Designing a nanobody against a nucleotide pyrophosphohydrolase

Our target was the nucleotide pyrophosphohydrolase of Reticulibacter mediterranei: MEVSEMILMTRRVTRLFDKLVDEWQPSVMVTELVGEVGTLADSIMIREGHRPPRKSNDTIDLEDDVVDVLFMLIRIADHYDIDLEQAYKNMILETHEKLERRLHDRTVSKNGTSWQSS

Here was the starting nanobody, numbered sequentially along its chain: QVQLQESGGGLVAAGGSLRLSCAASGNVFSLANMGWYRQAPGKERELVASITRYGVTIYADSVKGRFTISRDNAKNTVYLAMASLKPEDTAVYYCAANERHVSGIKIYVFGIFDYWGQGTQVTVSS

A model of the two together, with the target as the first chain:
């Protein structure tokens, strides 16, 4: 599934929801996001053994918890007309390039010393 | 375990008002979602209203403008103020709660709640 398709599918769902209930404002969206992050954090704490399950039949579904956070991020980005795919691509490509350059500069400095001494 | 106890149900004339209360007890540190459902005889249980710990509410279309959900986090209690009651509002009203946040869309579509009360009868006479 392409990121653009994921965004379009999310928009179709949120449009249906908004027709059936009042349209959410950004303040509601961010509080929902905080709630979803809290749920994900709790699930990780239980999975990693830092907290016991709340009840004996408590099923942890990390896939669902992660998807719920992603859903709210997509919804916020859509509200502000953020091109999420392009924004992420720009950030990751620039970061990767700068990390490669720093690694190269460190390697060249060490090898340049070897060149000079030999 | 969390235990939920409803109160405030009863018989009321059409156009009247009632206020339902639901207190949570047991191993309760913090509740994320609380809500009210109702079930009339021969019908499926339906969402009436839900509220988050931050006060974000969702109402069923049939009660919007007439019912108000509110909560007192210090008392772990949720309320349903019902006004302009109609015979169609006659049902058993159930309190529900989650310890973990569940999204408003999932609550609206699927009614996902971990804990349920035993219900309180509301009867609206014509």

Every structure and binding outcome here was computed, not measured.

The first trial was I105V, in the binder's CDR3, where Ile105 lay against the target's Phe17 and Phe71. The predicted outcome was an equally stable complex, so the starting design remained the parent, our best so far. Valine reached both rings, suggesting that isoleucine's extra carbon was dispensable.

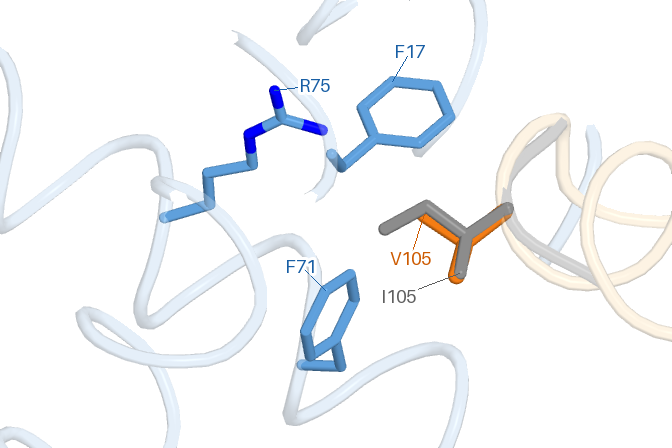
I105V is shown with the old side chain gray, the new one orange, and target Phe17, Phe71 and Arg75 blue. Only one of the repeated predictions is pictured each time, with dashes for its possible hydrogen bonds; the discussion ignores those that don't recur across predictions.

Next came E99D/Y108L, also in CDR3. Binder Glu99 touched target Arg54, while Tyr108 covered the target's Phe17, Leu20 and Val21. Judged against the parent, the pair made no appreciable difference to predicted binding and was dropped. Asp99 gained a salt bridge to Arg54, but Leu108 missed Val21, and bridges to target Asp22 and Asp65 disappeared. Perhaps gains and losses cancelled.

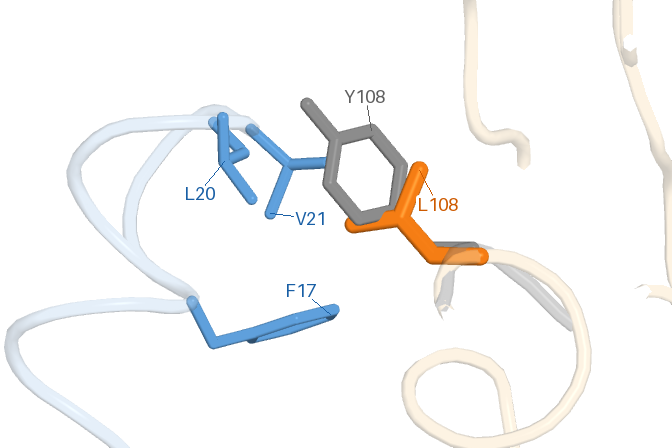
Y108L is shown beside target Phe17, Leu20 and Val21.

In S103G/G104P, the original serine and glycine made backbone hydrogen bonds to target Glu36 and Glu32, respectively. The variant was predicted only to match the parent, which stayed. Gly103 kept its bond, while Pro104, lacking an amide hydrogen, lost its own and rested against the target's Trp24 and Glu32.

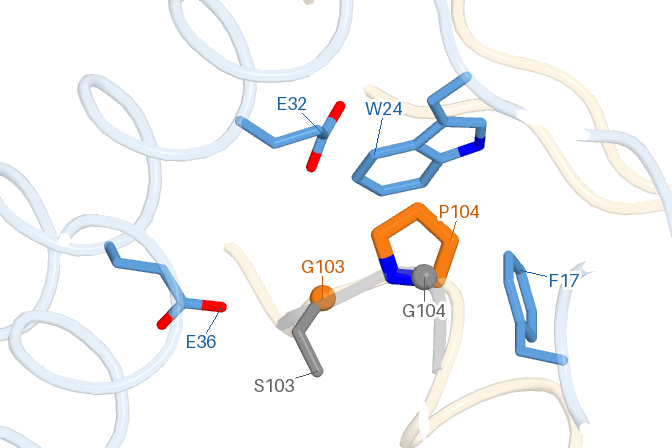
S103G/G104P is shown near target Trp24, Glu32 and Glu36.

Then came S103G alone, at the serine whose backbone bonded to target Glu36. The modelled interface was plausibly more stable, and this became the parent. The contacts were unchanged and did not explain why, though glycine may have eased the loop's conformation. By inference, Pro104 had offset that benefit.

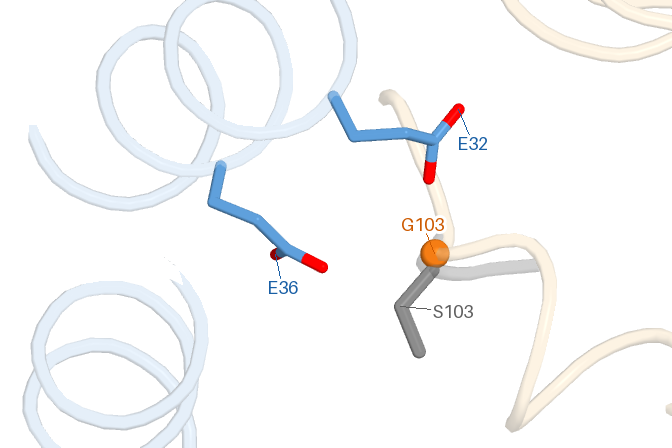
S103G is shown with target Glu32 and Glu36.

Over in CDR2, V56Y replaced a valine touching target Val28. In the model it appeared to leave binding unaffected, and it was set aside. Tyrosine kept Val28 and added packing and a hydrogen bond with target Trp24, so extra contacts did not guarantee a better design.

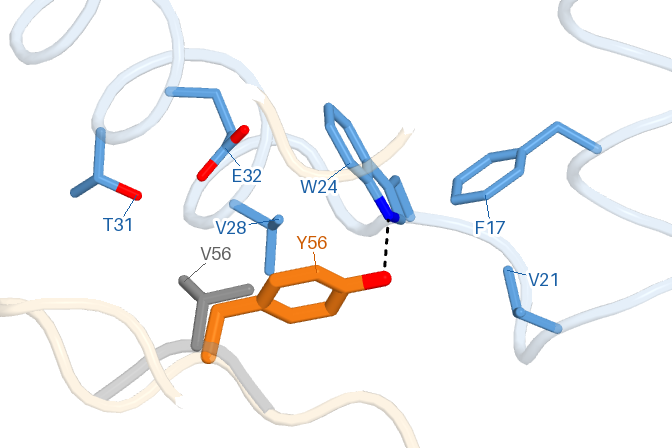
V56Y is shown beside target Trp24 and Val28.

The next trial was T52R/Y54H/R100G. Binder Thr52 grazed target Glu32, and Tyr54 leaned on target Thr31. Binder Arg100 formed salt bridges with the target's Asp42 and Asp65 and hydrogen bonds with its Thr39 and Ser43. With these changes in place, predicted binding fell, and the parent stood. The nanobody could not be placed reliably. Losing arginine's polar network was a plausible cause, but the other changes could have contributed.

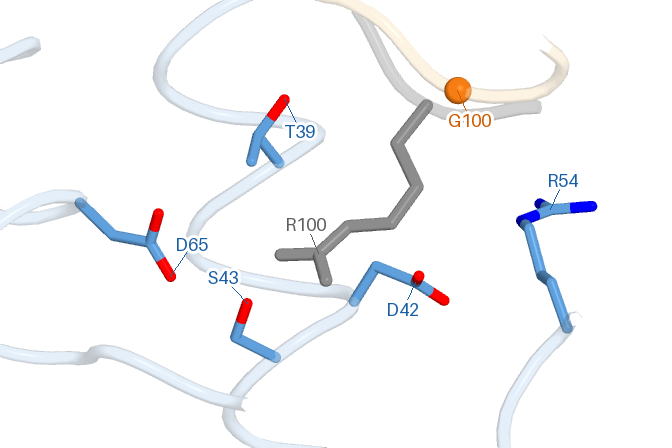
R100G is shown among target Thr39, Asp42, Ser43 and Asp65.

F29S/E99W changed a CDR1 phenylalanine with no lasting target contact and a glutamate that now only brushed target Arg54. The computed outcome was a more stable complex, and both changes were carried forward. Trp99 spread across the target's Asp42, Ile46, Arg54 and Asp58, hydrogen bonding to the last, while Ser29 just reached Arg54. Binder Arg100 also ceased to crowd that like charge. The broad indole probably filled unused surface, although neither change was tested alone.

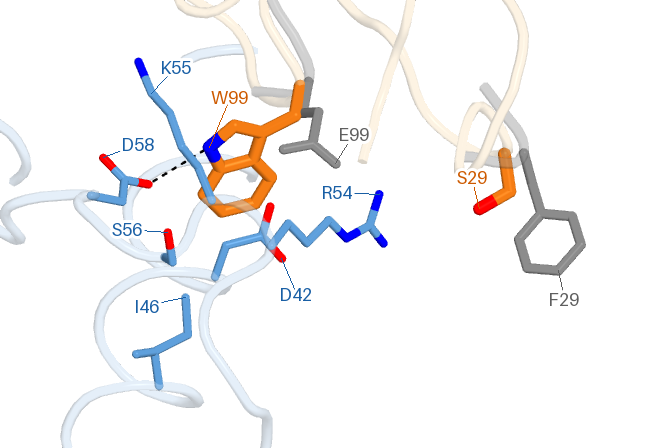
F29S/E99W is shown with target Asp42, Ile46, Arg54 and Asp58.

What about H101R? The histidine sat against the target's helix at Glu32, Gly35 and Glu36, with a hydrogen bond to Glu32 and a backbone bond to Thr39. Compared with the parent, arginine gave greatly diminished predicted binding and was discarded. No dependable pose emerged. Despite the nearby acids, arginine may have been too long for that close fit.

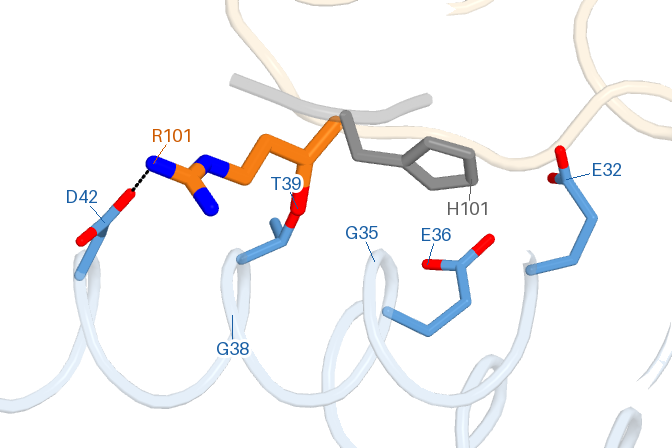
H101R is shown against target Glu32, Gly35, Glu36 and Thr39.

V56Y then returned on the newer parent, whose valine touched target Trp24 and Val28. The two designs were expected to bind about equally, so valine stayed. Tyrosine again hydrogen bonded to Trp24, and binder Ser29 bonded to target Arg54, but binder Ile58 and Lys64 let go of target Val21, possibly an even trade.

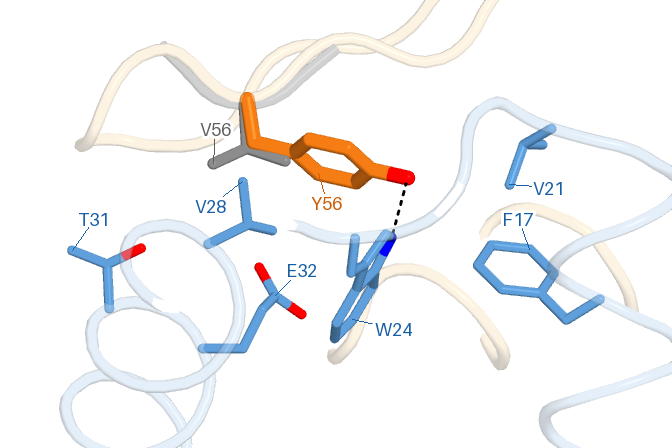
V56Y is shown near target Val21, Trp24 and Val28.

Y108E put an acid where tyrosine had covered target Phe17, Leu20 and Val21. The interface afterward was predicted to be far less stable, and the change was rejected. The model gave no trustworthy arrangement, but burying a carboxylate against those hydrophobic side chains would likely have been costly.

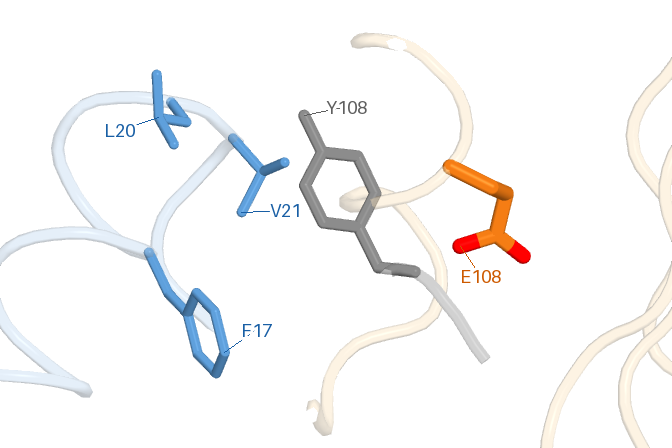
Y108E is shown facing target Phe17, Leu20 and Val21.

Y108R offered the opposite charge in place of the same ring on the same patch. As modelled, it appeared to impair binding severely, and tyrosine stayed. Again the pose was uncertain. Together these trials suggested that the patch disfavored charge of either sign.

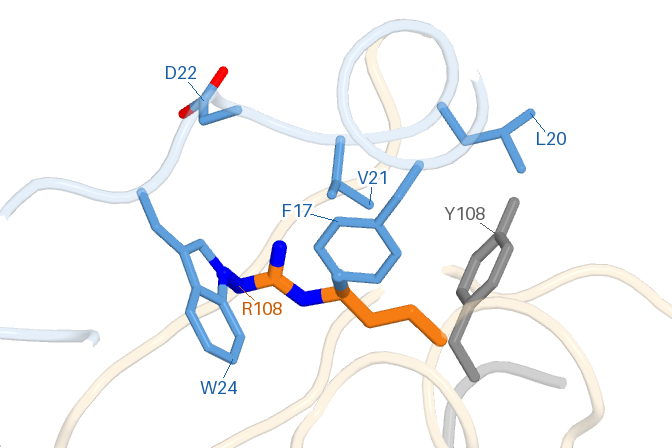
Y108R is shown by target Phe17, Leu20, Val21 and Asp22.

V56A/Y108T shrank both the valine on target Trp24 and Val28 and the tyrosine on that hydrophobic patch. With both in place, computed binding dropped, and neither was kept. Ala56 merely skimmed target Thr31, Thr108 held target Phe17 and Leu20 but missed Val21, and binder Arg100 lost its bridge to target Asp65. Reduced hydrophobic coverage at either position could have been responsible.

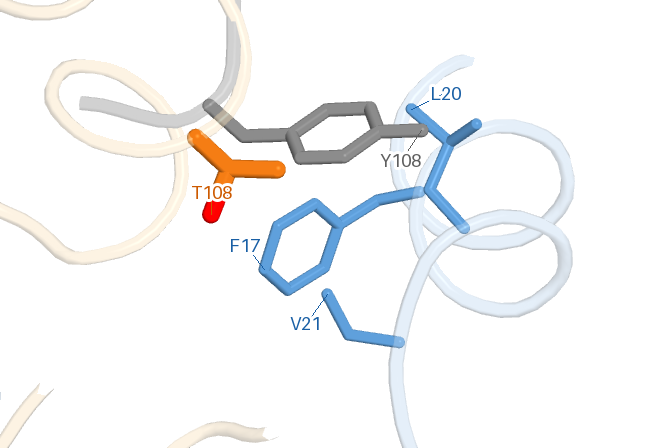
Y108T is shown with target Phe17, Leu20 and Val21.

G103A/I105A/Y108N altered the glycine bonded to target Glu36, the isoleucine on target Phe17 and Phe71, and that same tyrosine. The predicted result was a strongly destabilized complex, so the parent remained. With no reliable structure to inspect, we could only suspect lost hydrophobic surface, a less accommodating loop, or both.

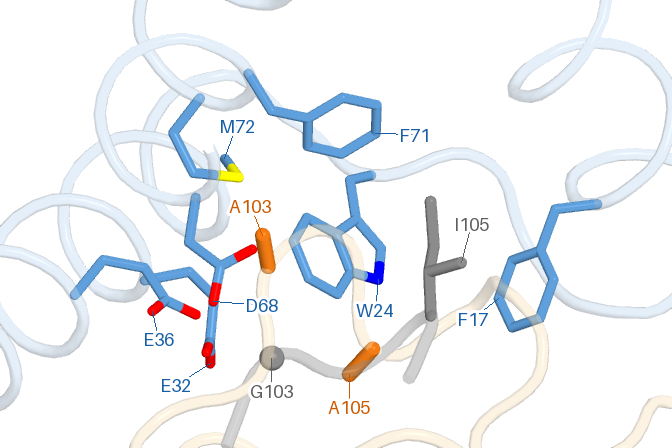
G103A and I105A are shown near target Phe17, Glu36 and Phe71.

In T52S/V56Y/G104N, the outgoing threonine grazed target Glu32, the valine touched target Trp24 and Val28, and the glycine's backbone bonded to Glu32. Judged against the parent, this set improved predicted binding and was adopted. Asn104 kept the backbone bond, added another hydrogen bond to Glu32, and nestled against Trp24. Tyr56 bonded to Trp24, which binder Ile105 now touched too. Ser52 made no steady contact, and binder His101 lost its bond to Glu32. Since V56Y alone had been neutral, the gain may have come from surrounding Trp24 jointly, but no change could be singled out.

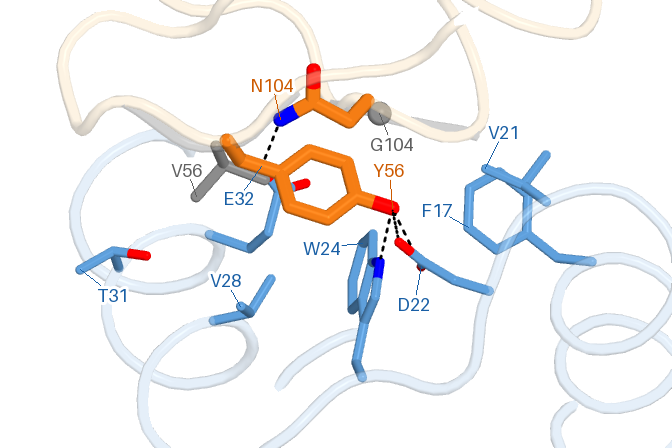
V56Y and G104N are shown around target Trp24, Val28 and Glu32.

S29E/N104K replaced the serine at the edge of target Arg54 and that asparagine on target Trp24 and Glu32. The parent was predicted to be the better binder and was retained. Glu29 gained a backbone bond to Arg54. Lys104 kept the packing and backbone bond but lacked asparagine's additional hydrogen bond, and binder Tyr56 came away from Trp24. Lysine may have disturbed that cluster, though its effect was not isolated.

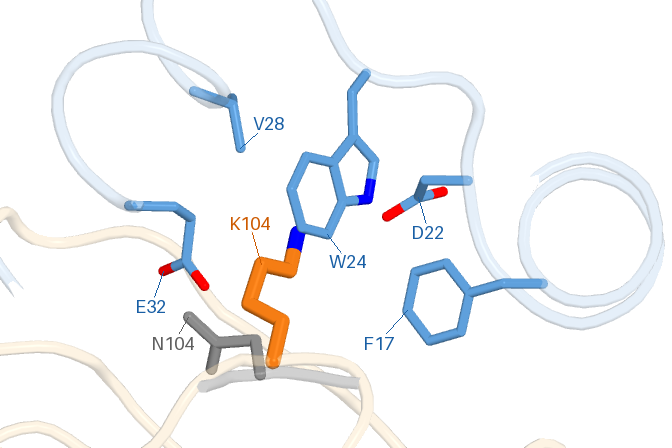
N104K is shown beside target Trp24 and Glu32.

Y56F/R100F changed the tyrosine bonded to target Trp24 and the arginine engaging target Thr39, Ser43 and Asp65. With the phenylalanines in place, predicted binding fell sharply, and both were discarded. Phe56 kept its packing without the hydrogen bond. Phe100 lost the polar links and lay on target Thr39, Asp42, Ile46 and Arg54, while binder Trp99 lost Asp42, Ile46 and its bond to target Asp58. The new ring probably competed with its neighbor for the same surface.

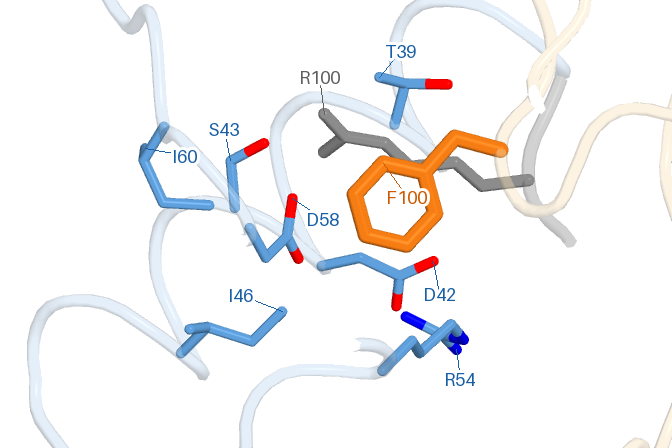
R100F is shown among target Thr39, Asp42, Ile46 and Arg54.

So the best design carried F29S/T52S/V56Y/E99W/S103G/G104N. It was predicted to bind far better than the start, with moderate confidence in its interface. Its sequence was: QVQLQESGGGLVAAGGSLRLSCAASGNVSSLANMGWYRQAPGKERELVASISRYGYTIYADSVKGRFTISRDNAKNTVYLAMASLKPEDTAVYYCAANWRHVGNIKIYVFGIFDYWGQGTQVTVSS

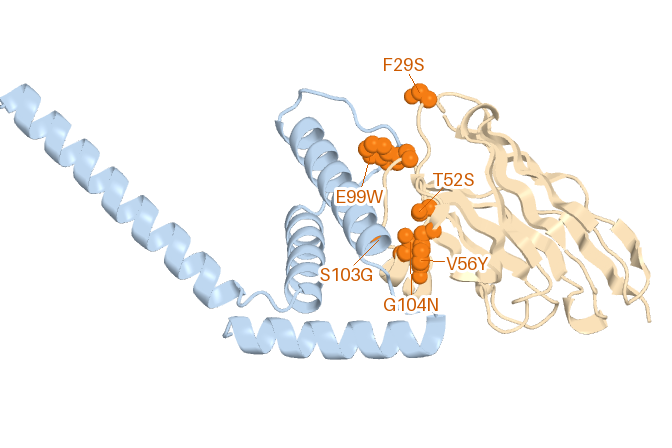
The final complex is shown with the target pale blue, the binder pale orange, and side chains that differ from the start as orange spheres.

What, then, did this target want? The predictions favored an interface carried mainly by CDR3. Hydrophobic side chains at binder positions 105 and 108 covered the target's Phe17, Leu20, Val21 and Phe71, with valine tolerated at 105 and apparently leucine at 108. Binder Trp99 supplied a broad ring near target Ile46 and Arg54, Arg100 a polar network, and His101 a compact fit against the helix, while binder Lys106 and Asp114 paired with target Asp68 and Lys55. The predictions also favored glycine at 103 and, in combination with Ser52, the hydrogen-bonding Tyr56 and Asn104 around target Trp24. They disfavored charge at 108 and arginine at 101. Less certainly, because those changes came in groups, they argued against small polar residues at 108, lysine at 104, and giving up Arg100.